A nanobody against ribosomal protein uL23

The target is large ribosomal subunit protein uL23 from the Microgenomates group.

Target sequence: MKLIPIVTEKSLKDAKAGRYTFTVLPGFNKAEIRKAVEGMFKVHVTGIATMNYRGGTKRNFRGQIRSKAASKKAIVTLAKDEKIDLFEEKKK

Starting nanobody, numbered sequentially along the chain: QVQLQESGGGLVQPGGSLRLSCTASESFDHIIYLGWYRQISGKERELVARIRISTGETDYSDSVKGRFTITRDNTKNTVYLQMNSLKRGDTAVYYCNAVVYRDGAFDQIWGQGTQVTVSS

Here is the predicted structure of the unmutated complex.
Amino acid sequence: MKLIPIVTEKSLKDAKAGRYTFTVLPGFNKAEIRKAVEGMFKVHVTGIATMNYRGGTKRNFRGQIRSKAASKKAIVTLAKDEKIDLFEEKKK
Amino acid sequence: QVQLQESGGGLVQPGGSLRLSCTASESFDHIIYLGWYRQISGKERELVARIRISTGETDYSDSVKGRFTITRDNTKNTVYLQMNSLKRGDTAVYYCNAVVYRDGAFDQIWGQGTQVTVSS
Repeated sequence: MKLIPIVTEKSLKDAKAGRYTFTVLPGFNKAEIRKAVEGMFKVHVTGIATMNYRGGTKRNFRGQIRSKAASKKAIVTLAKDEKIDLFEEKKK
Repeated sequence: QVQLQESGGGLVQPGGSLRLSCTASESFDHIIYLGWYRQISGKERELVARIRISTGETDYSDSVKGRFTITRDNTKNTVYLQMNSLKRGDTAVYYCNAVVYRDGAFDQIWGQGTQVTVSS
């Protein structure tokens, strides 16, 4: 399972409160996502929310058909004082 | 994609020692964590030991602390698990595991596993 971290001003603010946001493939359920995050980062997930984004097609104003892949967003809440260093590594 | 190859498993008597090796197919540049999990028959995989590549920090499960040591050789793209004072309860399939960060995504890579059997 690939976890794509979403890094925005909002998601970084959420990370300070222990909530981490990822894009995952739509086929993974909450239990699978929890297990992957806990296994990858050796953390305890106390909460998880998912939002599905439906794929589809739309016509633009010139009649061209555009397609959009389905996606799923997951917001994972960690136990107190646990964190995921999404883009920071200690260099030494 | 990174591939992992384990070796060094086998049969050993209680109190004995084994050394496991795991060689990555490339340098550790995209690897965040590298280490070992095990699966005791009838149980879920559990962490044994891992090393954070950027810092050298190690983490061990309580059941192996003081008996197992994880080390690395960056020049050989290899991590080792020295297992001393082995107990029958250490019998399991041992898996090498890497957490990688590449192209904006975290992923886990698993080796095929190597059997360790502690028996008289």

All structures and binding outcomes described here are computed predictions, and none is an experimental measurement.

The first step makes two substitutions in the binder's CDR3, Y101F and Q108M, and the prediction suggests better binding. F101 keeps the tyrosine's contact with target P5 and exchanges target F87 for K90. M108 lies against target M40, as the glutamine did. Both changes remove polar groups beside nonpolar target residues, which may explain their joint benefit. This variant becomes the parent sequence, the basis for the next comparison.

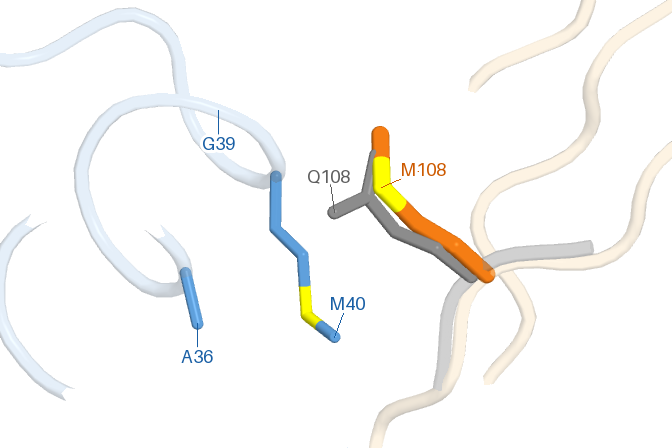
Q108M beside target A36, G39 and M40, with the old side chain in gray, the new one in orange and target residues in blue. Dashes in these pictures mark polar contacts in a single prediction; the description keeps to bonds found in a majority of the models.

With S54R and E57S in CDR2, the binder is expected to track the parent sequence closely. Serine and arginine at 54 both only graze target E89, and neither residue at 57 makes lasting contact. The added positive charge apparently finds no firm partner, and the pair is set aside.

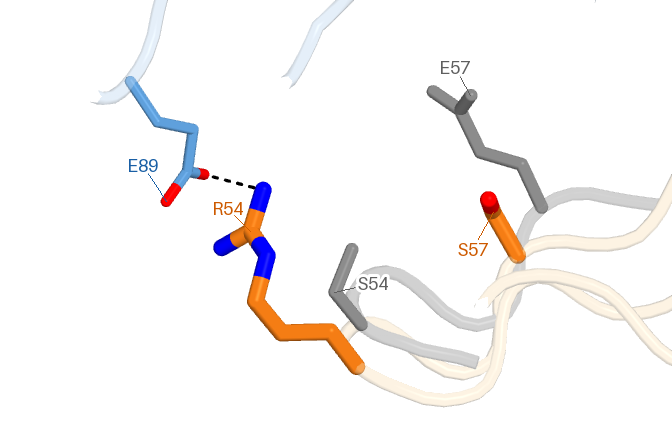
S54R and E57S with target E89.

For R50Y and S54R in CDR2, together with V99L and D107Y in CDR3, predicted binding improves. Y50 stays against target K42 but gives up the arginine's hydrogen bonds to the backbone of target G39 and M40. Binder Y33, in CDR1, now makes those bonds and also rests on M40. The longer L99 reaches target F41 as well as M40, Y107 retains the contact with target K2, and R54 has no stable partner. Fuller coverage of the target helix is a plausible cause, though no single substitution can be credited. All four are carried forward.

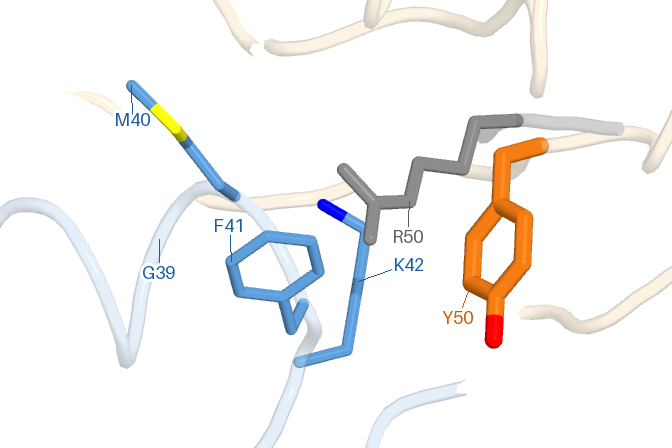
R50Y with target G39, M40, F41 and K42.

The computed consequence of Y33L, L99I, F101L and G104R is weakened binding. L33 still touches target K42 but, lacking a hydroxyl, forms none of the tyrosine's hydrogen bonds, and it leaves target M40. I99 loses target F41, L101 loses target P5, and R104 stays peripheral. New contacts elsewhere, including a salt bridge from binder E44 to target K35, seem not to compensate. The parent sequence stands.

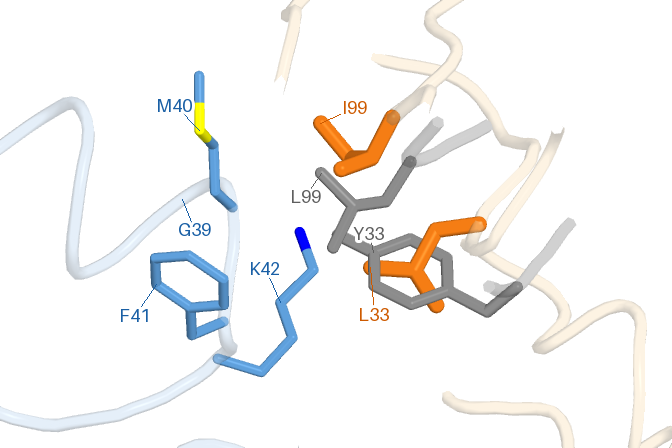
Y33L and L99I with target G39, M40, F41 and K42.

Y50V and G104V make the modelled binder hold the target much less tightly, and are dropped. The short V50 hardly reaches target K42, while V104, like the glycine, only skims target L3, I4 and P5. Lost contact with the lysine may contribute, as may a β-branched residue restricting the CDR3 backbone, but the two effects cannot be separated.

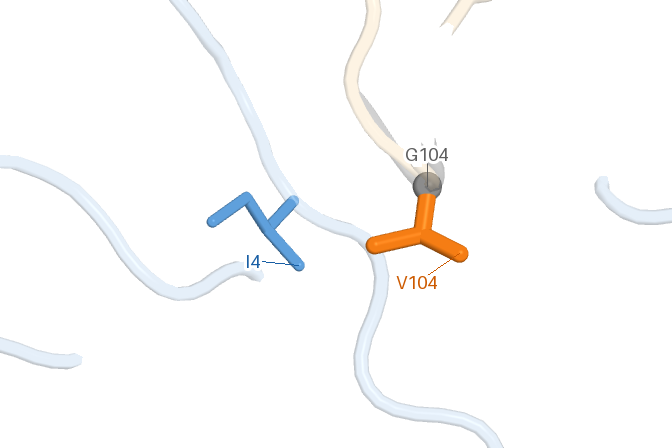
G104V beside target I4.

The variant carrying Y50Q and F101H is predicted to bind far worse. Q50 has little contact with target K42, and the more polar H101 leaves target P5 for glancing contacts with target L86, F87 and E88. Binder Y33 also loses its packing with target M40, and L99 with target F41. The disturbance appears to spread despite small gains elsewhere, and neither substitution is kept.

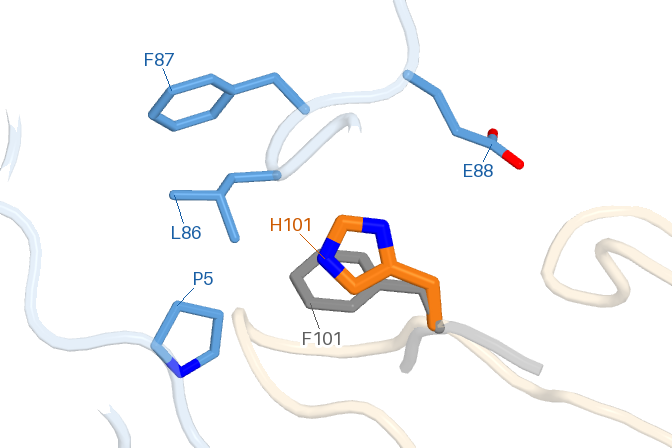
F101H with target P5, L86, F87 and E88.

Evaluating G104Q and F106Y suggests essentially unchanged binding. Y106 preserves the phenylalanine's backbone hydrogen bond with target L3 and its fit against target P5 and F41. It also touches target L86 and hydrogen-bonds to its backbone, perhaps only repaying the cost of taking a hydroxyl out of water. Q104 remains marginal, and the parent sequence is retained.

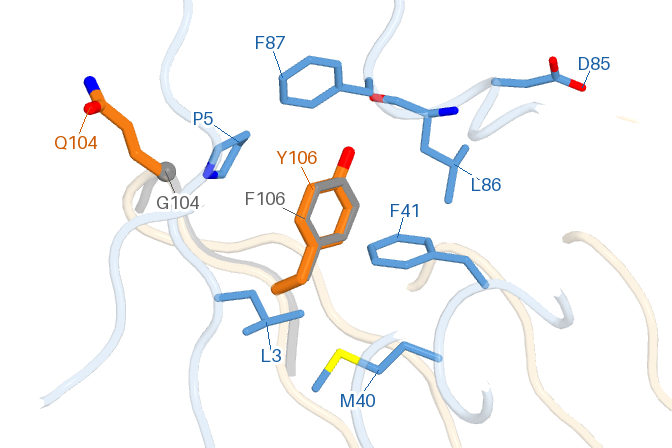
F106Y and G104Q with target L3, P5, F41 and L86.

When Y107S and M108F are included, the binder is expected to fall far short of the parent sequence. Serine is too small to replace the ring that lay along target K2, whose long aliphatic stem suits an aromatic neighbour. F108 keeps target M40 and adds G39, so the loss at 107 is the more visible explanation, although a poor fit of the rigid phenyl ring remains possible. The pair is discarded.

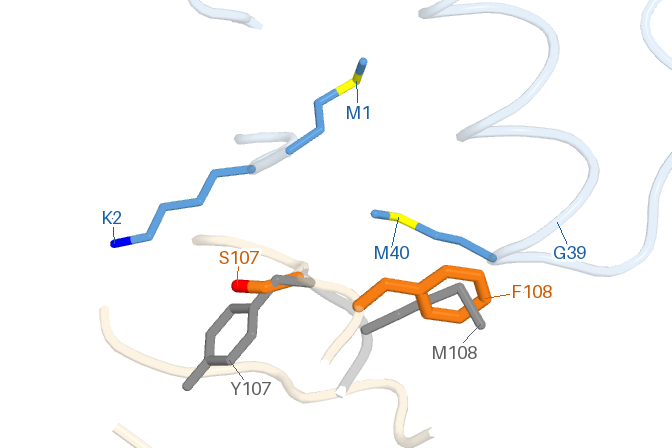
M108F and Y107S with target M1, K2, G39 and M40.

With Y50F and F106I, predicted binding suffers. F50 still lies along target K42, and I106 keeps the contacts with target L3, P5 and F41 while adding L86. Elsewhere, binder Y33 loses its hydrogen bond to target G39, and A105 parts from target K2. A branched side chain in place of a flat ring may seat CDR3 differently. Neither change is kept.

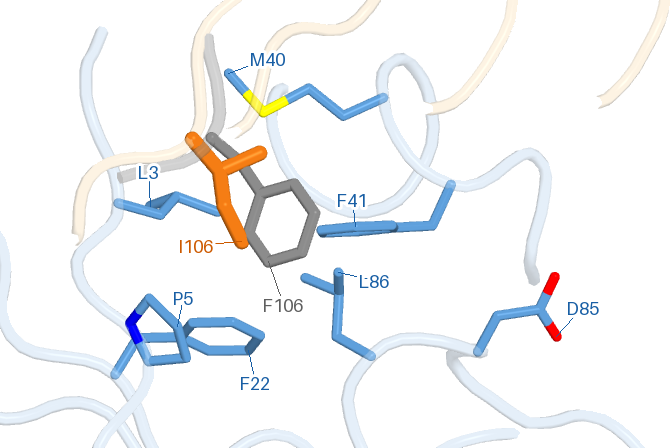
F106I with target L3, P5, F41 and L86.

The modelled result of R54K and F106L is greatly weakened binding, leaving the parent sequence in place. Neither residue at 54 engages the target consistently. L106 retains the phenylalanine's contacts and adds packing with target L3 and L86, but binder L99 loses target F41. Touching more residues need not mean fitting them better, and the contacts alone do not explain so large a decline.

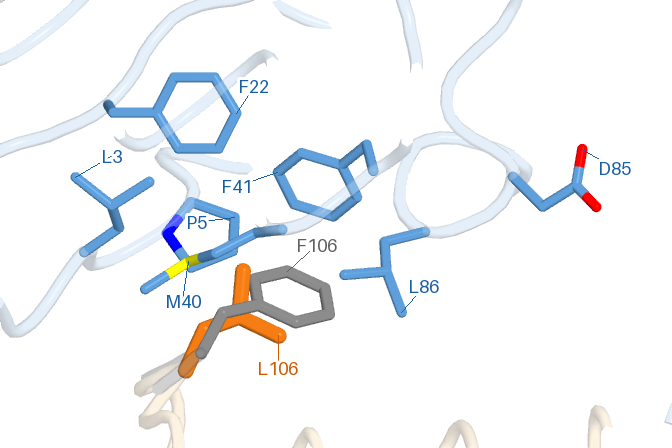
F106L with target L3, P5, F41 and L86.

Y50S and R54L leave the binder holding the target about as before in the prediction. S50 replaces the ring's packing with a hydrogen bond to target K42, while framework Y37 of the binder loses its own bond to that lysine. L54 merely brushes target K91. Position 50 thus seems able to serve K42 without a ring, provided it still engages it. The pair is not adopted.

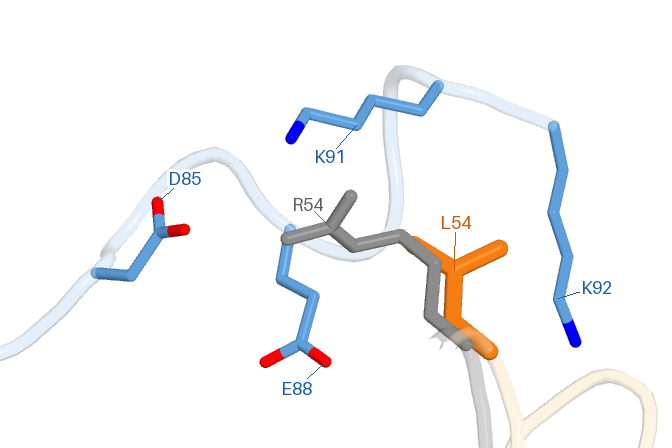
R54L with target D85, E88, K91 and K92.

The variant with Y33W and G104S is computed to bind better. W33 keeps a hydrogen bond to the backbone of target M40 and lies against M40 and K42, though the tyrosine's bonds to target G39 and K42 disappear. S104 is as peripheral as the glycine. The broad indole may cover the helix end more effectively, but its effect is not isolated. Both substitutions enter the parent sequence, in whose model binder R54 forms a salt bridge with target D85.

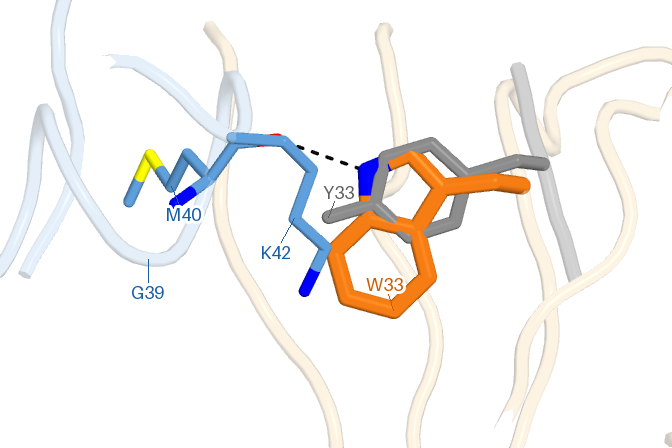
Y33W with target G39, M40 and K42.

For L99E and A105V, the calculation suggests much poorer binding. E99 still sits against target M40 and F41, and V105 adds target I4 to the alanine's contact with K2. No contact is lost, but a carboxylate now occupies a nonpolar site, where shedding its water is probably costly. Both are rejected.

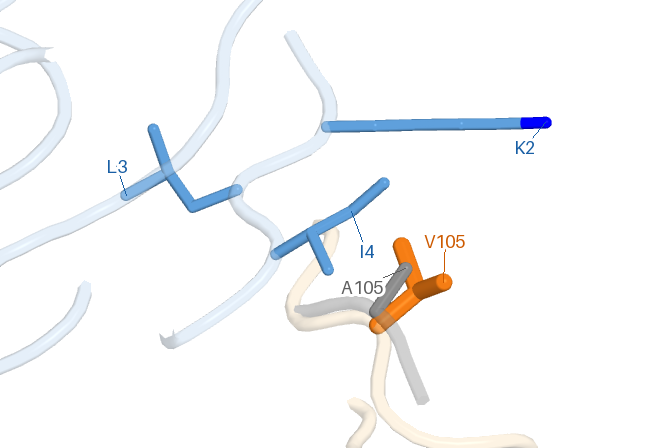
A105V with target K2, L3 and I4.

Carrying Y50R and R54S, which restore the starting residues, the binder is expected to lag far behind the parent sequence. R50 only skirts target G39, M40 and K42, and S54 loses the salt bridge to target D85. Binder W33 loses its hold on M40 and K42, perhaps because the arginine competes for the same space. New salt bridges, from binder R52 to target E88 and binder D59 to K42, apparently cannot compensate. The reversions are not kept.

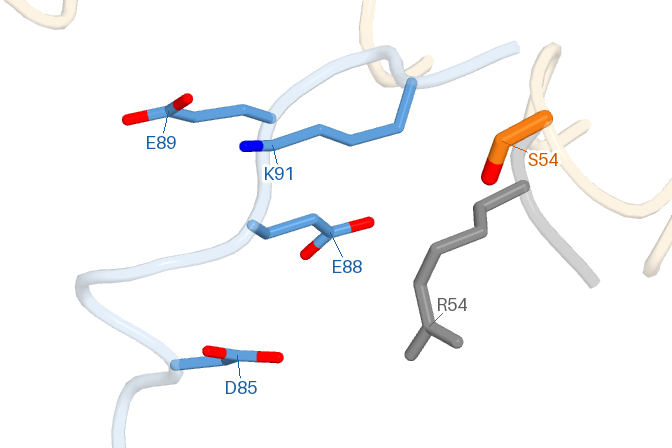
R54S with target D85, E88, E89 and K91.

In the case of W33F and F106T, predicted binding drops sharply. F33 touches target F41 and K42 but has no donor for the backbone of target M40. T106 gains a further hydrogen bond to target L3 and keeps F41, yet no longer covers target P5. Both smaller residues plausibly leave the interface underfilled, and the parent sequence stands.

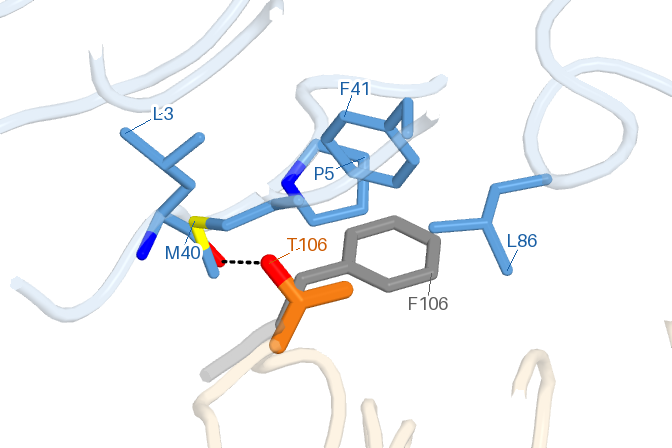
F106T with target L3, P5, F41 and L86.

The predicted effect of G56R and L99R is much weaker binding. Position 56 stays clear of the target. R99 keeps target M40 and hydrogen-bonds to its backbone, but loses F41, while binder W33 loses its contacts with M40 and K42. The arginine seems to displace the tryptophan while bringing charge to a nonpolar patch. Neither is retained.

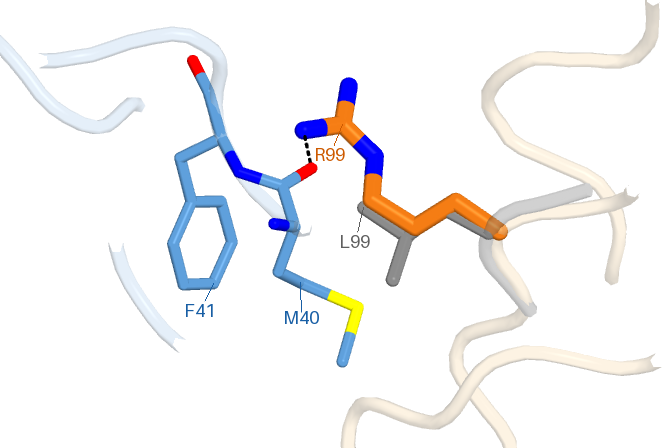
L99R with target M40 and F41.

T55Y and F106L make the modelled binder grip the target far less tightly, and are set aside. Position 55 has no lasting contact before or after. L106 again adds packing with target L3 and L86, while binder A105 loses target K2. Since F106L has now fared badly with two different partners, both away from the target, the loss of the ring is the likely cause.

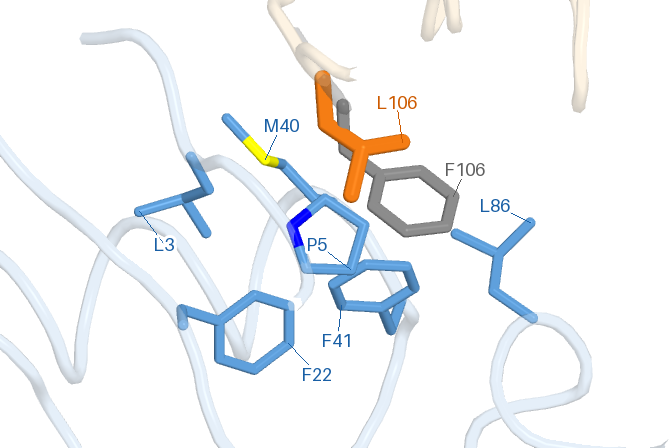
F106L with target L3, P5, F22, F41 and L86.

The I32S and Y50Q variant is predicted to bind much worse. In CDR1, S32 exchanges the isoleucine's packing against target E88 for a hydrogen bond, which may be worth little in competition with water. Q50 again hardly meets target K42, a shortcoming common to both variants containing it. The parent sequence is unchanged.

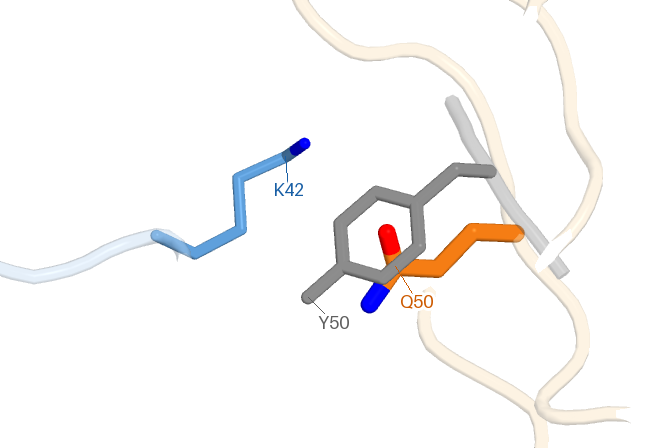
Y50Q beside target K42.

Modelling R54S with L99V, another return to starting residues, suggests far poorer binding. S54 loses the salt bridge to target D85, although binder R52 takes it over. The shorter V99 touches target M40 but not F41, and binder W33 no longer packs against M40. Looser packing on the helix is a reasonable explanation, and the pair is dropped.

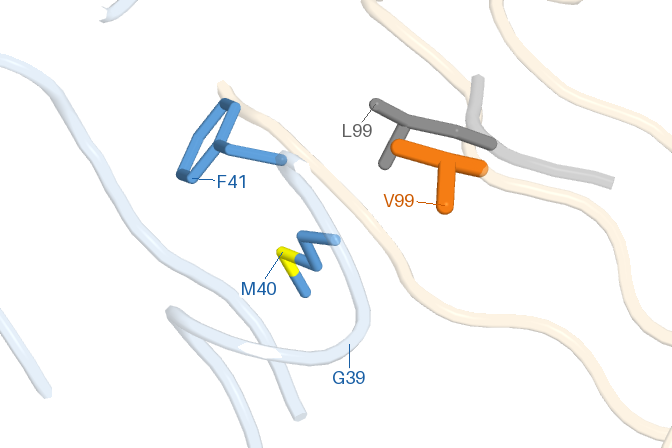
L99V with target G39, M40 and F41.

The best design overall is the parent sequence formed by Y33W and G104S, which also carries R50Y, S54R, V99L, Y101F, D107Y and Q108M. It has a confidently modelled interface and is predicted to bind far better than the starting nanobody.

Final sequence: QVQLQESGGGLVQPGGSLRLSCTASESFDHIIWLGWYRQISGKERELVAYIRIRTGETDYSDSVKGRFTITRDNTKNTVYLQMNSLKRGDTAVYYCNALVFRDSAFYMIWGQGTQVTVSS

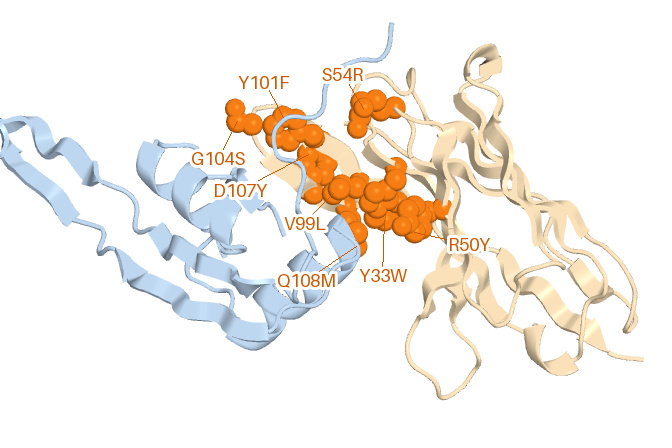
The final complex, with the target pale blue, the binder pale orange and side chains that differ from the start as orange spheres.

The predictions favor a binder that covers target M40 and F41 with uncharged, largely nonpolar side chains. Leucine at binder position 99 spans both, and methionine at 108 flanks M40. Position 33 suits a large ring with a donor for the M40 backbone, tryptophan or tyrosine. Target K42 is served by a hydrogen bond from binder Y37 and by tyrosine at 50, where serine also appears tolerated.

Along the target's N-terminal strand, the models favor phenylalanine or tyrosine at 106, bonded through its backbone to target L3 and set against P5 and F41. Binder F101 adds cover for P5, while A105 and Y107 meet target K2. At the edge, binder I32 meets target E88 and R54 pairs with target D85, though the value of that salt bridge is uncertain.

Because substitutions were tested in groups, the cautions are inferences. The predictions disfavor charged or β-branched residues at 99, nonaromatic residues at 101 and 106, serine at 107, loss of the donor at 33, and residues at 50 that fail to engage target K42. Extra polar contacts at the rim seldom appear to make up for a disturbed fit around target M40, F41 and P5.